Scientist: The target is aspartate 1-decarboxylase: MKTFISGKIHRICVTEAELDYIGSVTIDAEIMAEANIEPYERVDVANVTNGERFTTYALPGKKGVFALNGGAARLGRPGDICIVMAYQLAESFPGAPALIIGENNEIVERLHYPLTEPRPIDGPGIDVTVQ
The starting design is an 84-residue minibinder: GESLEEQRRRVEQQINAYYNRNPYLSDLVSLSTADDVRRYLADPANGAGLSPAEREEIAQDFAVVRELQRRYRELMAAERAAAQ

Co-folded model of the target and the binder:
């Protein structure tokens, strides 16, 4: 048995940070479900903006929400960009969804690991070869 | 000179520029050091389609981003202290 990714949410924007709540993150329920993340499931969060990384559990919330609750609220602020990852145990990698998040925390691309094509160096977004 | 808020925003812009230039950095957020990145990308499952030069550029950019993120956190702490 090895630990593999079971779901990934790329570049979701923090909408709320509330210190007075019980420690968790709250994620748009549709995003959570499509990323194969169930309520109370353990997630790792990487804050791309400030470099903080932490582990907590996820709760479903309203459309577009990504809230850092309790201790997590000390590790980011509204506007920060994060990556959320969940993990599973398996003997070999069974695959996993990965969601690319855009403006207003809407899903803009739905991927499934393993990818069938290598992503180029200039991938989705900014073309790095001309800059 | 430049206020703490202005310094923090400038560092944030630098971080964003690196992520825009090297989108692969978003796939490496669970790693800690440039050497971790080098080992990760040396595995054909992870680094296929990248030249050795591209892998090294990604590892070097990773290290720069980690330092910028450290600086960002320092500026955030200083801003919070000054606001009290």
């Amino acid at each position: 048995m090895k630990t593999f990714i079971s779901g990934k949410i790329h570049r979701i924007c923090v909408t709320e940070a509330e210190l007075d709540y019980i420690g968790s993150v709250t994620i748009d329920a549709e995003i959570m479900a499509e990323a194969n993340i169930e309520p109370y499931e353990r997630v790792d969060v990487a804050n791309v903006t400030n470099g903080e990384r932490f582990t907590t559990y996820a709760l479903p919330g309203k459309k577009g929400v990504f809230a850092l609750n309790g201790g997590a609220a000390r590790l980011g602020r509204p506007g920060d960009i994060c990556i959320v990852m969940a993990y599973q145990l398996a003997e070999s990698f069974p695959g996993a969804p990965a969601l690319i998040i855009g403006e207003n925390n809407e899903i803009v691309e739905r991927l499934h690991y393993p990818l069938t094509e290598p992503r180029p160096i200039d991938g989705p977004g900014i073309d790095v070869t001309v800059q | 000179g430049e206020s703490l808020e202005e310094q923090r925003r400038r560092v944030e812009q630098q971080i964003n520029a690196y992520y825009n230039r090297n989108p692969y950095l978003s796939d490496l957020v669970s790693l800690s050091t440039a050497d971790d990145v080098r080992r990760y990308l040396a595995d054909p499952a992870n680094g296929a389609g990248l030249s050795p030069a591209e892998r090294e550029e990604i590892a070097q950019d990773f290290a720069v981003v980690r330092e910028l993120q450290r600086r960002y956190r320092e500026l955030m702490a200083a801003e919070r202290a000054a606001a009290q």
Where do they meet?

Colleague: The binder's first and fourth helices lie against the target's Val48 to Glu52 stretch and Arg77. Its second helix reaches the target's Lys8, Arg53, Ile121 and a hydrophobic strand surface of Ala46, Ile83 and Met85. Structures and binding effects alike are evaluated by computer, not measured.

Scientist: Each round modifies the best design so far. What do Asp27Pro and Leu31Gly do?

Colleague: They are predicted to weaken binding. Asp27, in the second helix, forms a salt bridge with target Lys8, while loop residue Leu31 grazes target Arg53. The variant has no reliable placement. Proline removes the charge and may strain the helix, but glycine could also contribute.

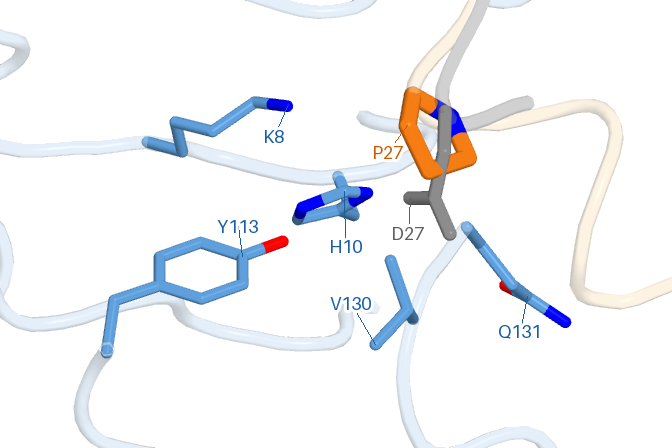
Asp27Pro near target Lys8 and His10, with the old side chain gray, the new one orange and target residues blue. These views use one predicted model apiece and draw its polar contacts as dashes; the discussion ignores those that don't recur across predictions.

Scientist: What about Arg8Glu with Gln69Val?

Colleague: That pair is computed to be unfavorable. Arg8, in the first helix, sits near the like charge of target Arg77, so reversal looks sensible. But Gln69, in the fourth, hydrogen-bonds to the backbone of target Val48, which valine's side chain cannot do. The resulting pose is uncertain, and neither change can be singled out.

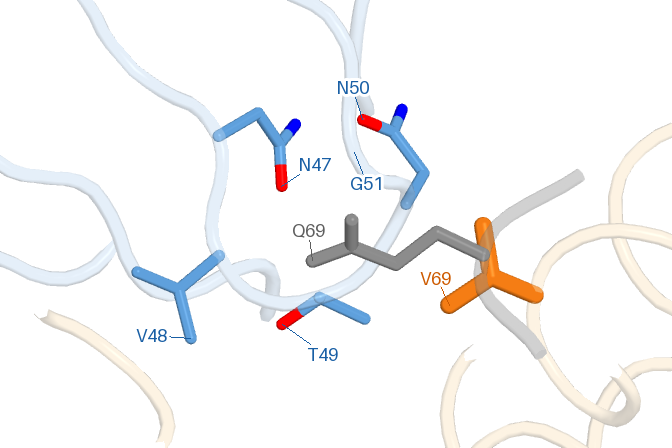
Gln69Val beside target Val48, Asn50 and Gly51.

Scientist: And Arg21Leu with Ile58Phe?

Colleague: Predicted to be deleterious, with no trustworthy pose. Arg21, in the first helix, only brushes target Val128, and Ile58, in the fourth, has no lasting contact, so the interface offers little explanation.

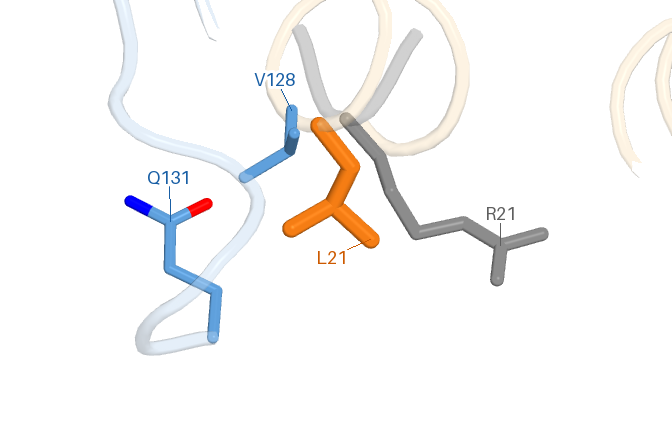
Arg21Leu, laid onto the earlier pose, near target Val128 and Gln131.

Scientist: How do Tyr24Glu and Gln69Glu fare?

Colleague: Binding is predicted to weaken, and the placement is doubtful. Tyr24, in the second helix, hardly reaches target Ile121. Glutamate keeps Gln69's shape but lacks its hydrogen-bond donor, a possible cause that this pairing cannot establish.

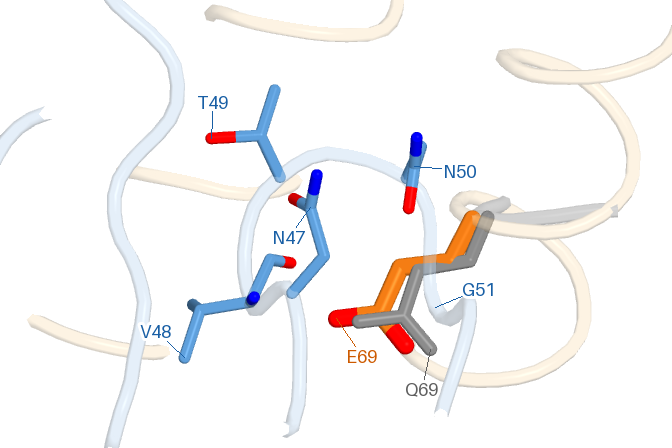
Gln69Glu, laid onto the earlier pose, beside target Val48, Asn50 and Gly51.

Scientist: Suppose Gln69Glu comes with Arg21Pro instead?

Colleague: This too is computed to be unfavorable, without a dependable pose. The shared change casts suspicion on Glu69, though proline could disturb the first helix. The starting design remains the best so far.

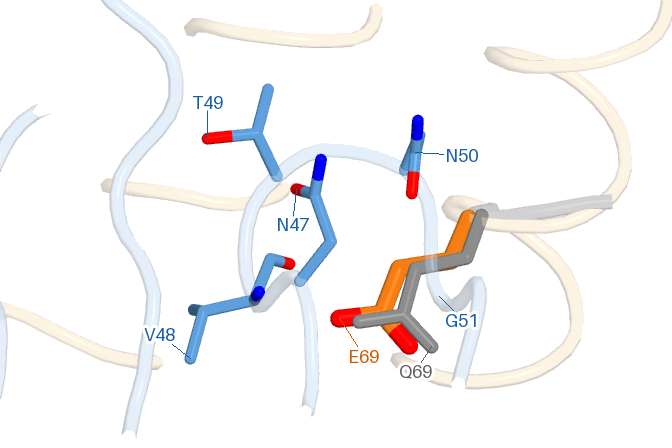
Gln69Glu, laid onto the earlier pose, near the target's Asn47 to Gly51 stretch.

Scientist: What does Ser32Asp do alone?

Colleague: It is predicted to strengthen binding. Serine in this binder loop scarcely meets target Arg53, whereas negatively charged aspartate forms a salt bridge with it. Asp32 is carried forward.

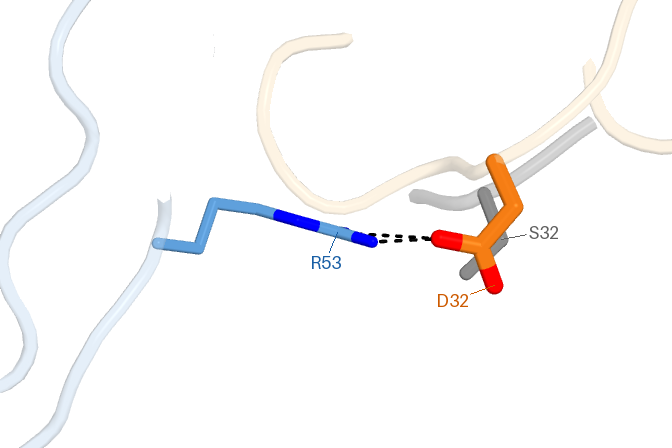
Ser32Asp next to target Arg53.

Scientist: And then Asp32Met?

Colleague: The change is predicted to be neutral. Methionine loses the salt bridge and finds no stable partner, but the binder shifts: its Tyr19 gains a hydrogen bond to the backbone of target Val48, and its Arg8 packs against target Arg77. These may offset the loss, so the bridge seems dispensable. Asp32 stays.

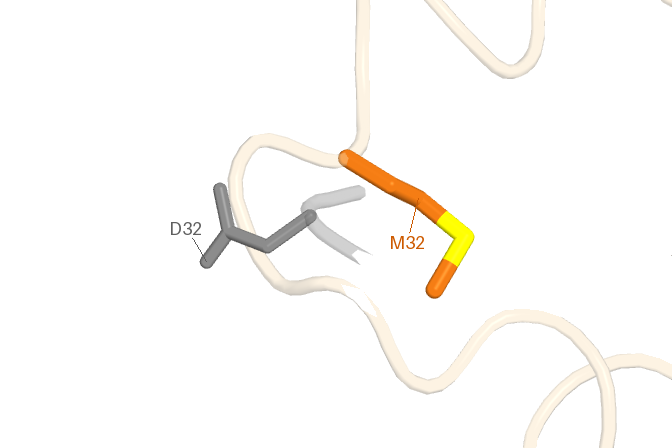
Asp32Met, with the old binder laid onto the new pose and no target residue close enough to draw.

Scientist: What of Asn16His and Tyr19Phe, in the first helix?

Colleague: Together they are predicted to be beneficial. Asn16 has no persistent contact, but histidine hydrogen-bonds to target Thr49 and packs against target Ile81. Phe19 rests on target Val48 as tyrosine does, and binder Ile15 gains contact with target Thr49. Both changes are kept, though this round cannot divide the credit.

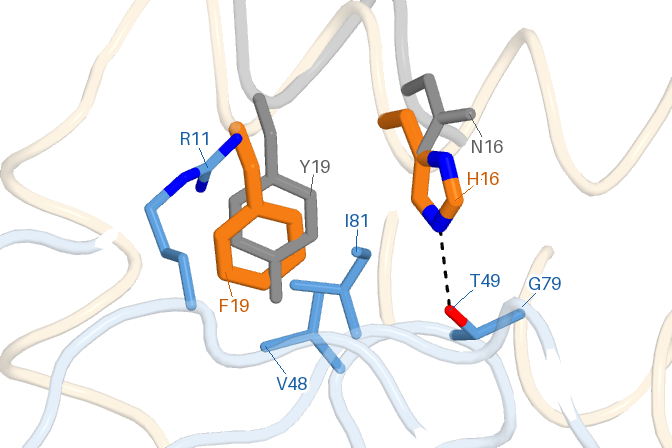
Asn16His and Tyr19Phe with target Val48, Thr49 and Ile81.

Scientist: How about Met76Asp, in the fourth helix?

Colleague: It is predicted to strengthen binding greatly. Methionine merely lies against target Arg77, while aspartate forms a salt bridge, presumably a better match for that positive charge. Binder Arg80 also gains a hydrogen bond to the backbone of target Gly76. Asp76 joins the best design so far.

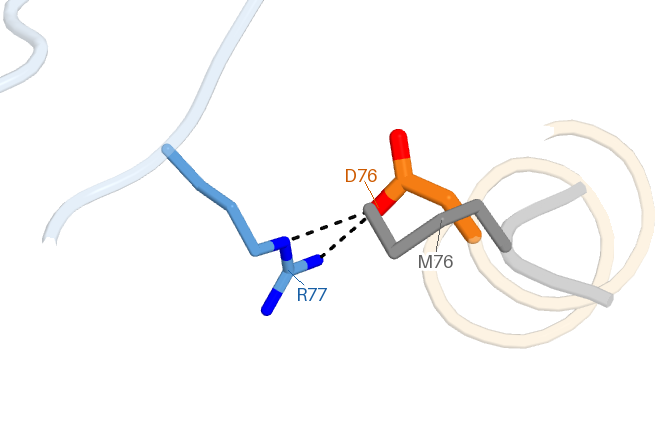
Met76Asp facing target Arg77.

Scientist: What happens with Ile15Leu?

Colleague: It is computed to be strongly unfavorable. Isoleucine packs against target Thr49 from the first helix, while leucine makes only glancing contact. Binder His16 also loses its hydrogen bond and packing there. The two side chains are equally large, so the position of the branch probably matters.

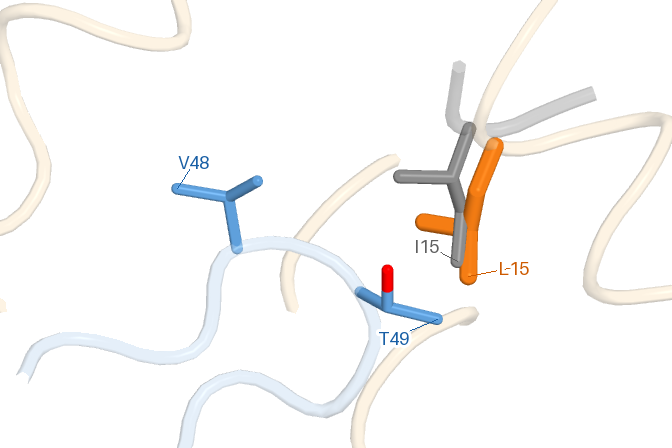
Ile15Leu beside target Val48 and Thr49.

Scientist: And reverting with His16Asn?

Colleague: Predicted binding weakens. Histidine hydrogen-bonds to target Thr49 and packs against it, Ile81 and Val128. The smaller asparagine sustains none of this, and the pose moves. With Phe19 unchanged, this indicates that His16 contributes in its own right.

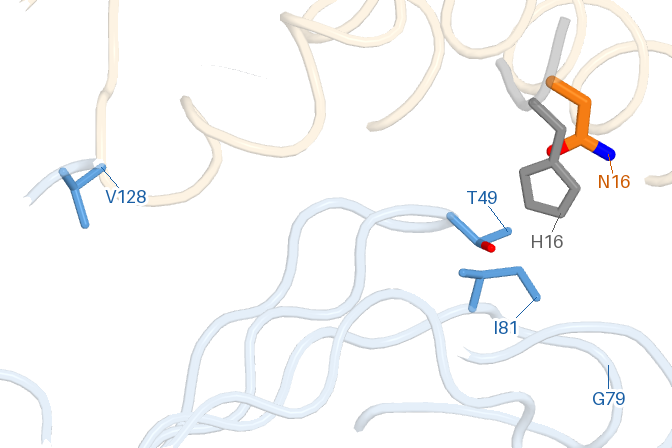
His16Asn near target Thr49, Ile81 and Val128.

Scientist: What about Ser30Asp with Asp32Arg?

Colleague: The combination is predicted to be deleterious. Ser30, in the second helix, has a backbone hydrogen bond with target Arg53. Asp30 makes a salt bridge there instead, while Arg32 loses the existing bridge and holds no contact. Since Met32 is tolerated, losing that bridge seems an insufficient reason. The added positive charge or the loss of serine may matter.

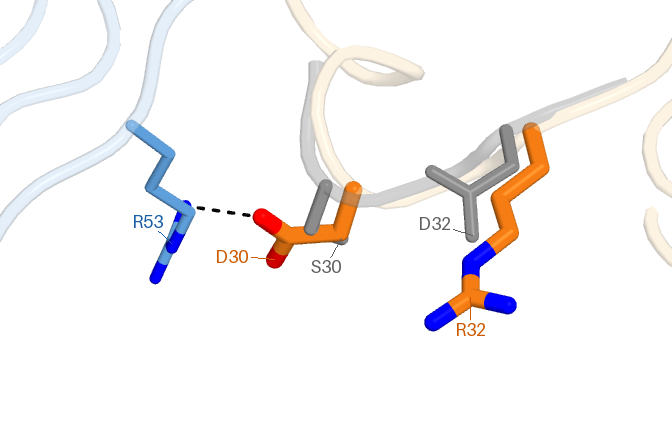
Ser30Asp and Asp32Arg around target Arg53.

Scientist: And Arg73His, in the fourth helix?

Colleague: A large loss of binding is predicted. Arginine hydrogen-bonds to the backbone of target Asn50 and packs along target Asn50 and Glu52. Histidine offers only a hydrogen bond to Glu52, and is probably too short to span both.

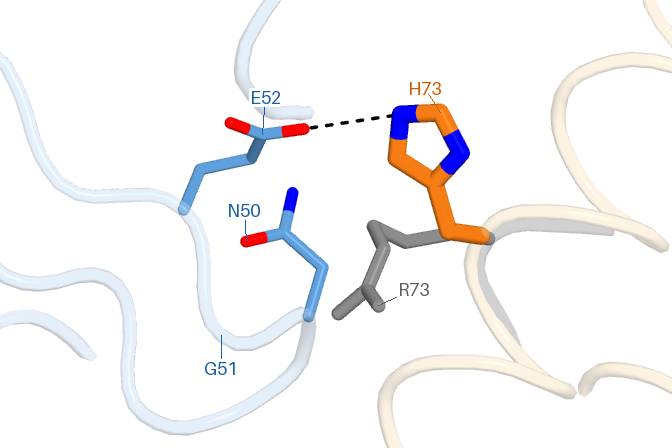
Arg73His beside target Asn50, Gly51 and Glu52.

Scientist: How do Asn20Asp and Tyr24Glu fare together?

Colleague: They are computed to be favorable. Asn20, in the first helix, only skims target Val128, and Tyr24 now has no regular contact. Asp20 forms a salt bridge with target Arg11, while Glu24 bridges to and packs against target Arg119. The pose shifts, letting binder Asn22 hydrogen-bond to the backbone of target Asp122, though binder Val29 leaves target Ala46 and Ile83. Both changes are kept, their separate shares unknown. Glu24's earlier setback may therefore reflect its partner, Glu69.

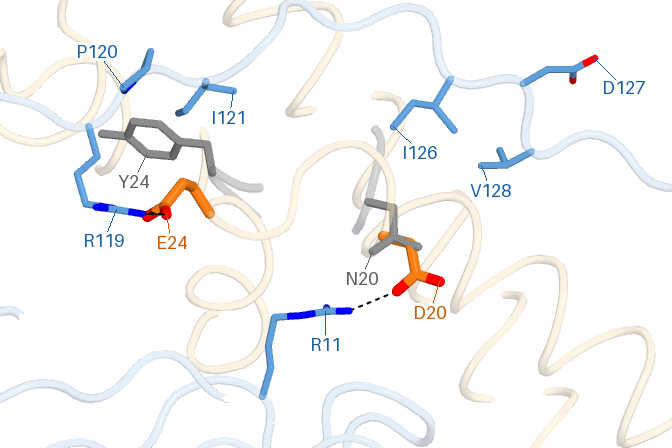
Asn20Asp and Tyr24Glu with target Arg11, Arg119 and Ile121.

Scientist: What does Leu25His do, in the second helix?

Colleague: It is predicted to weaken binding. Histidine packs against target Ile121, as leucine does, and adds a hydrogen bond to the backbone of target Asp122. However, binder Asn22 loses its own bond to that backbone, and binder Ser26 loses packing on target Arg11. The new bond apparently costs more than it brings.

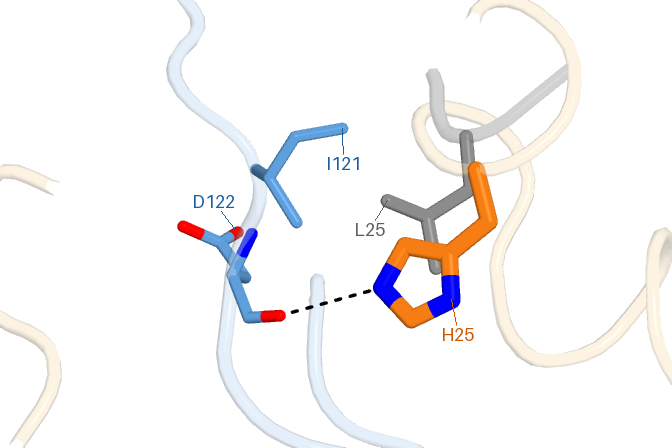
Leu25His near target Ile121 and Asp122.

Scientist: And Gln69Lys with Arg80Tyr?

Colleague: They are predicted to be highly deleterious, leaving the pose unresolved. Both replace fourth-helix residues that hydrogen-bond to the target's backbone, Gln69 at Val48 and Arg80 at Gly76. Either loss could be responsible, and removing Arg80's like charge near target Arg77 does not rescue the pair.

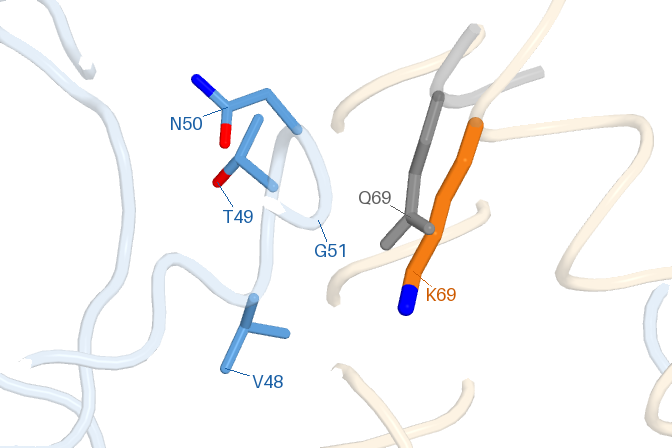
Gln69Lys beside target Val48, Asn50 and Gly51.

Scientist: What about Glu79Tyr, in the same helix?

Colleague: It is computed to be very unfavorable. Glutamate forms a salt bridge with target Arg77, whereas tyrosine makes no lasting contact. The binder shifts, and although its Glu5 picks up target Arg77, its Glu24 loses target Arg119. Glu79 may thus help position the whole binder.

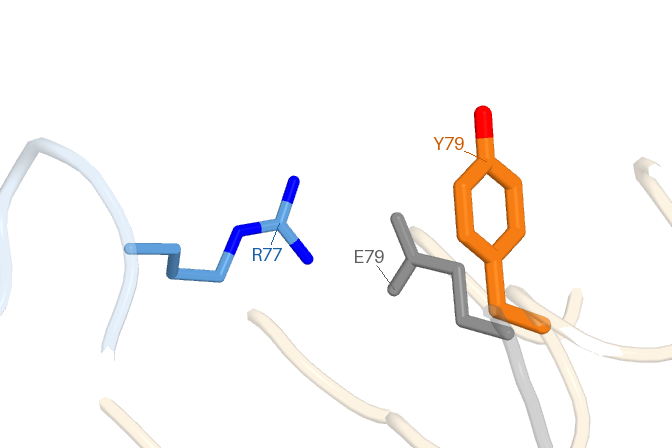
Glu79Tyr near target Arg77.

Scientist: And His16Arg with Ile58Val?

Colleague: Binding is predicted to weaken. Arg16 hydrogen-bonds to the backbone of target Gly79 but gives up histidine's contacts with target Thr49 and Ile81. Val58 packs against target Pro124, as Ile58 now does. That points to position 16, consistent with His16Asn, though valine's effect is not isolated.

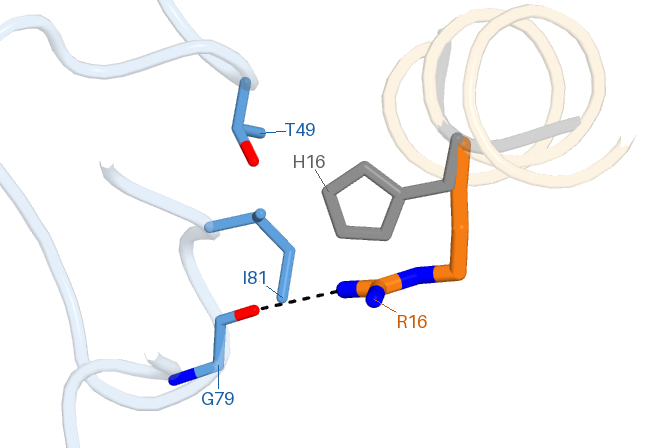
His16Arg near target Thr49, Gly79 and Ile81.

Scientist: Which design is best overall?

Colleague: The one carrying Asn16His, Tyr19Phe, Asn20Asp, Tyr24Glu, Ser32Asp and Met76Asp. It has a confidently modelled interface and is predicted to bind far better than the start: GESLEEQRRRVEQQIHAYFDRNPELSDLVSLDTADDVRRYLADPANGAGLSPAEREEIAQDFAVVRELQRRYRELDAAERAAAQ

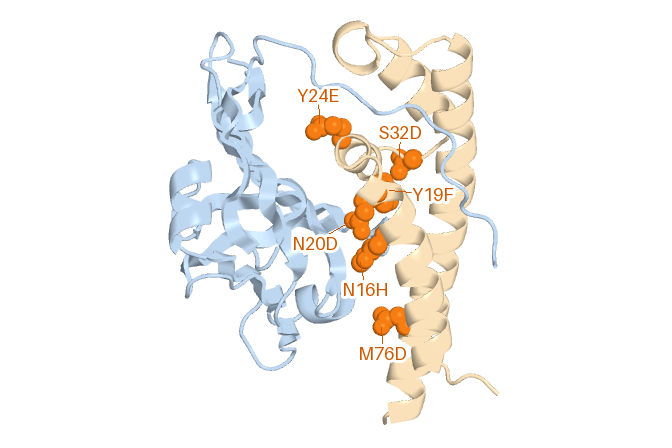
The final complex, with the target pale blue, the binder pale orange and side chains that differ from the start as orange spheres.

Scientist: So what does this target want from a binder?

Colleague: The predictions favor acidic side chains facing its arginines, most clearly binder Asp76 and Glu79 at target Arg77. Binder Asp20 and Glu24 help as a pair at target Arg11 and Arg119. Binder Asp32 improves on serine at target Arg53, although methionine does about as well.

Around the target's Val48 to Glu52 stretch, they favor precise shape and hydrogen bonding: binder Ile15 with its particular branching, His16 with its polar ring, and Arg73 with its long reach. An aromatic residue at binder position 19 covers target Val48. Binder Gln69 looks worth keeping, though it is only ever changed alongside another residue, and hydrophobic Leu25 suits target Ile121.

They argue against removing the acids near target Arg77, against assuming that similar side chains are interchangeable, and against gaining a hydrogen bond at the expense of established contacts.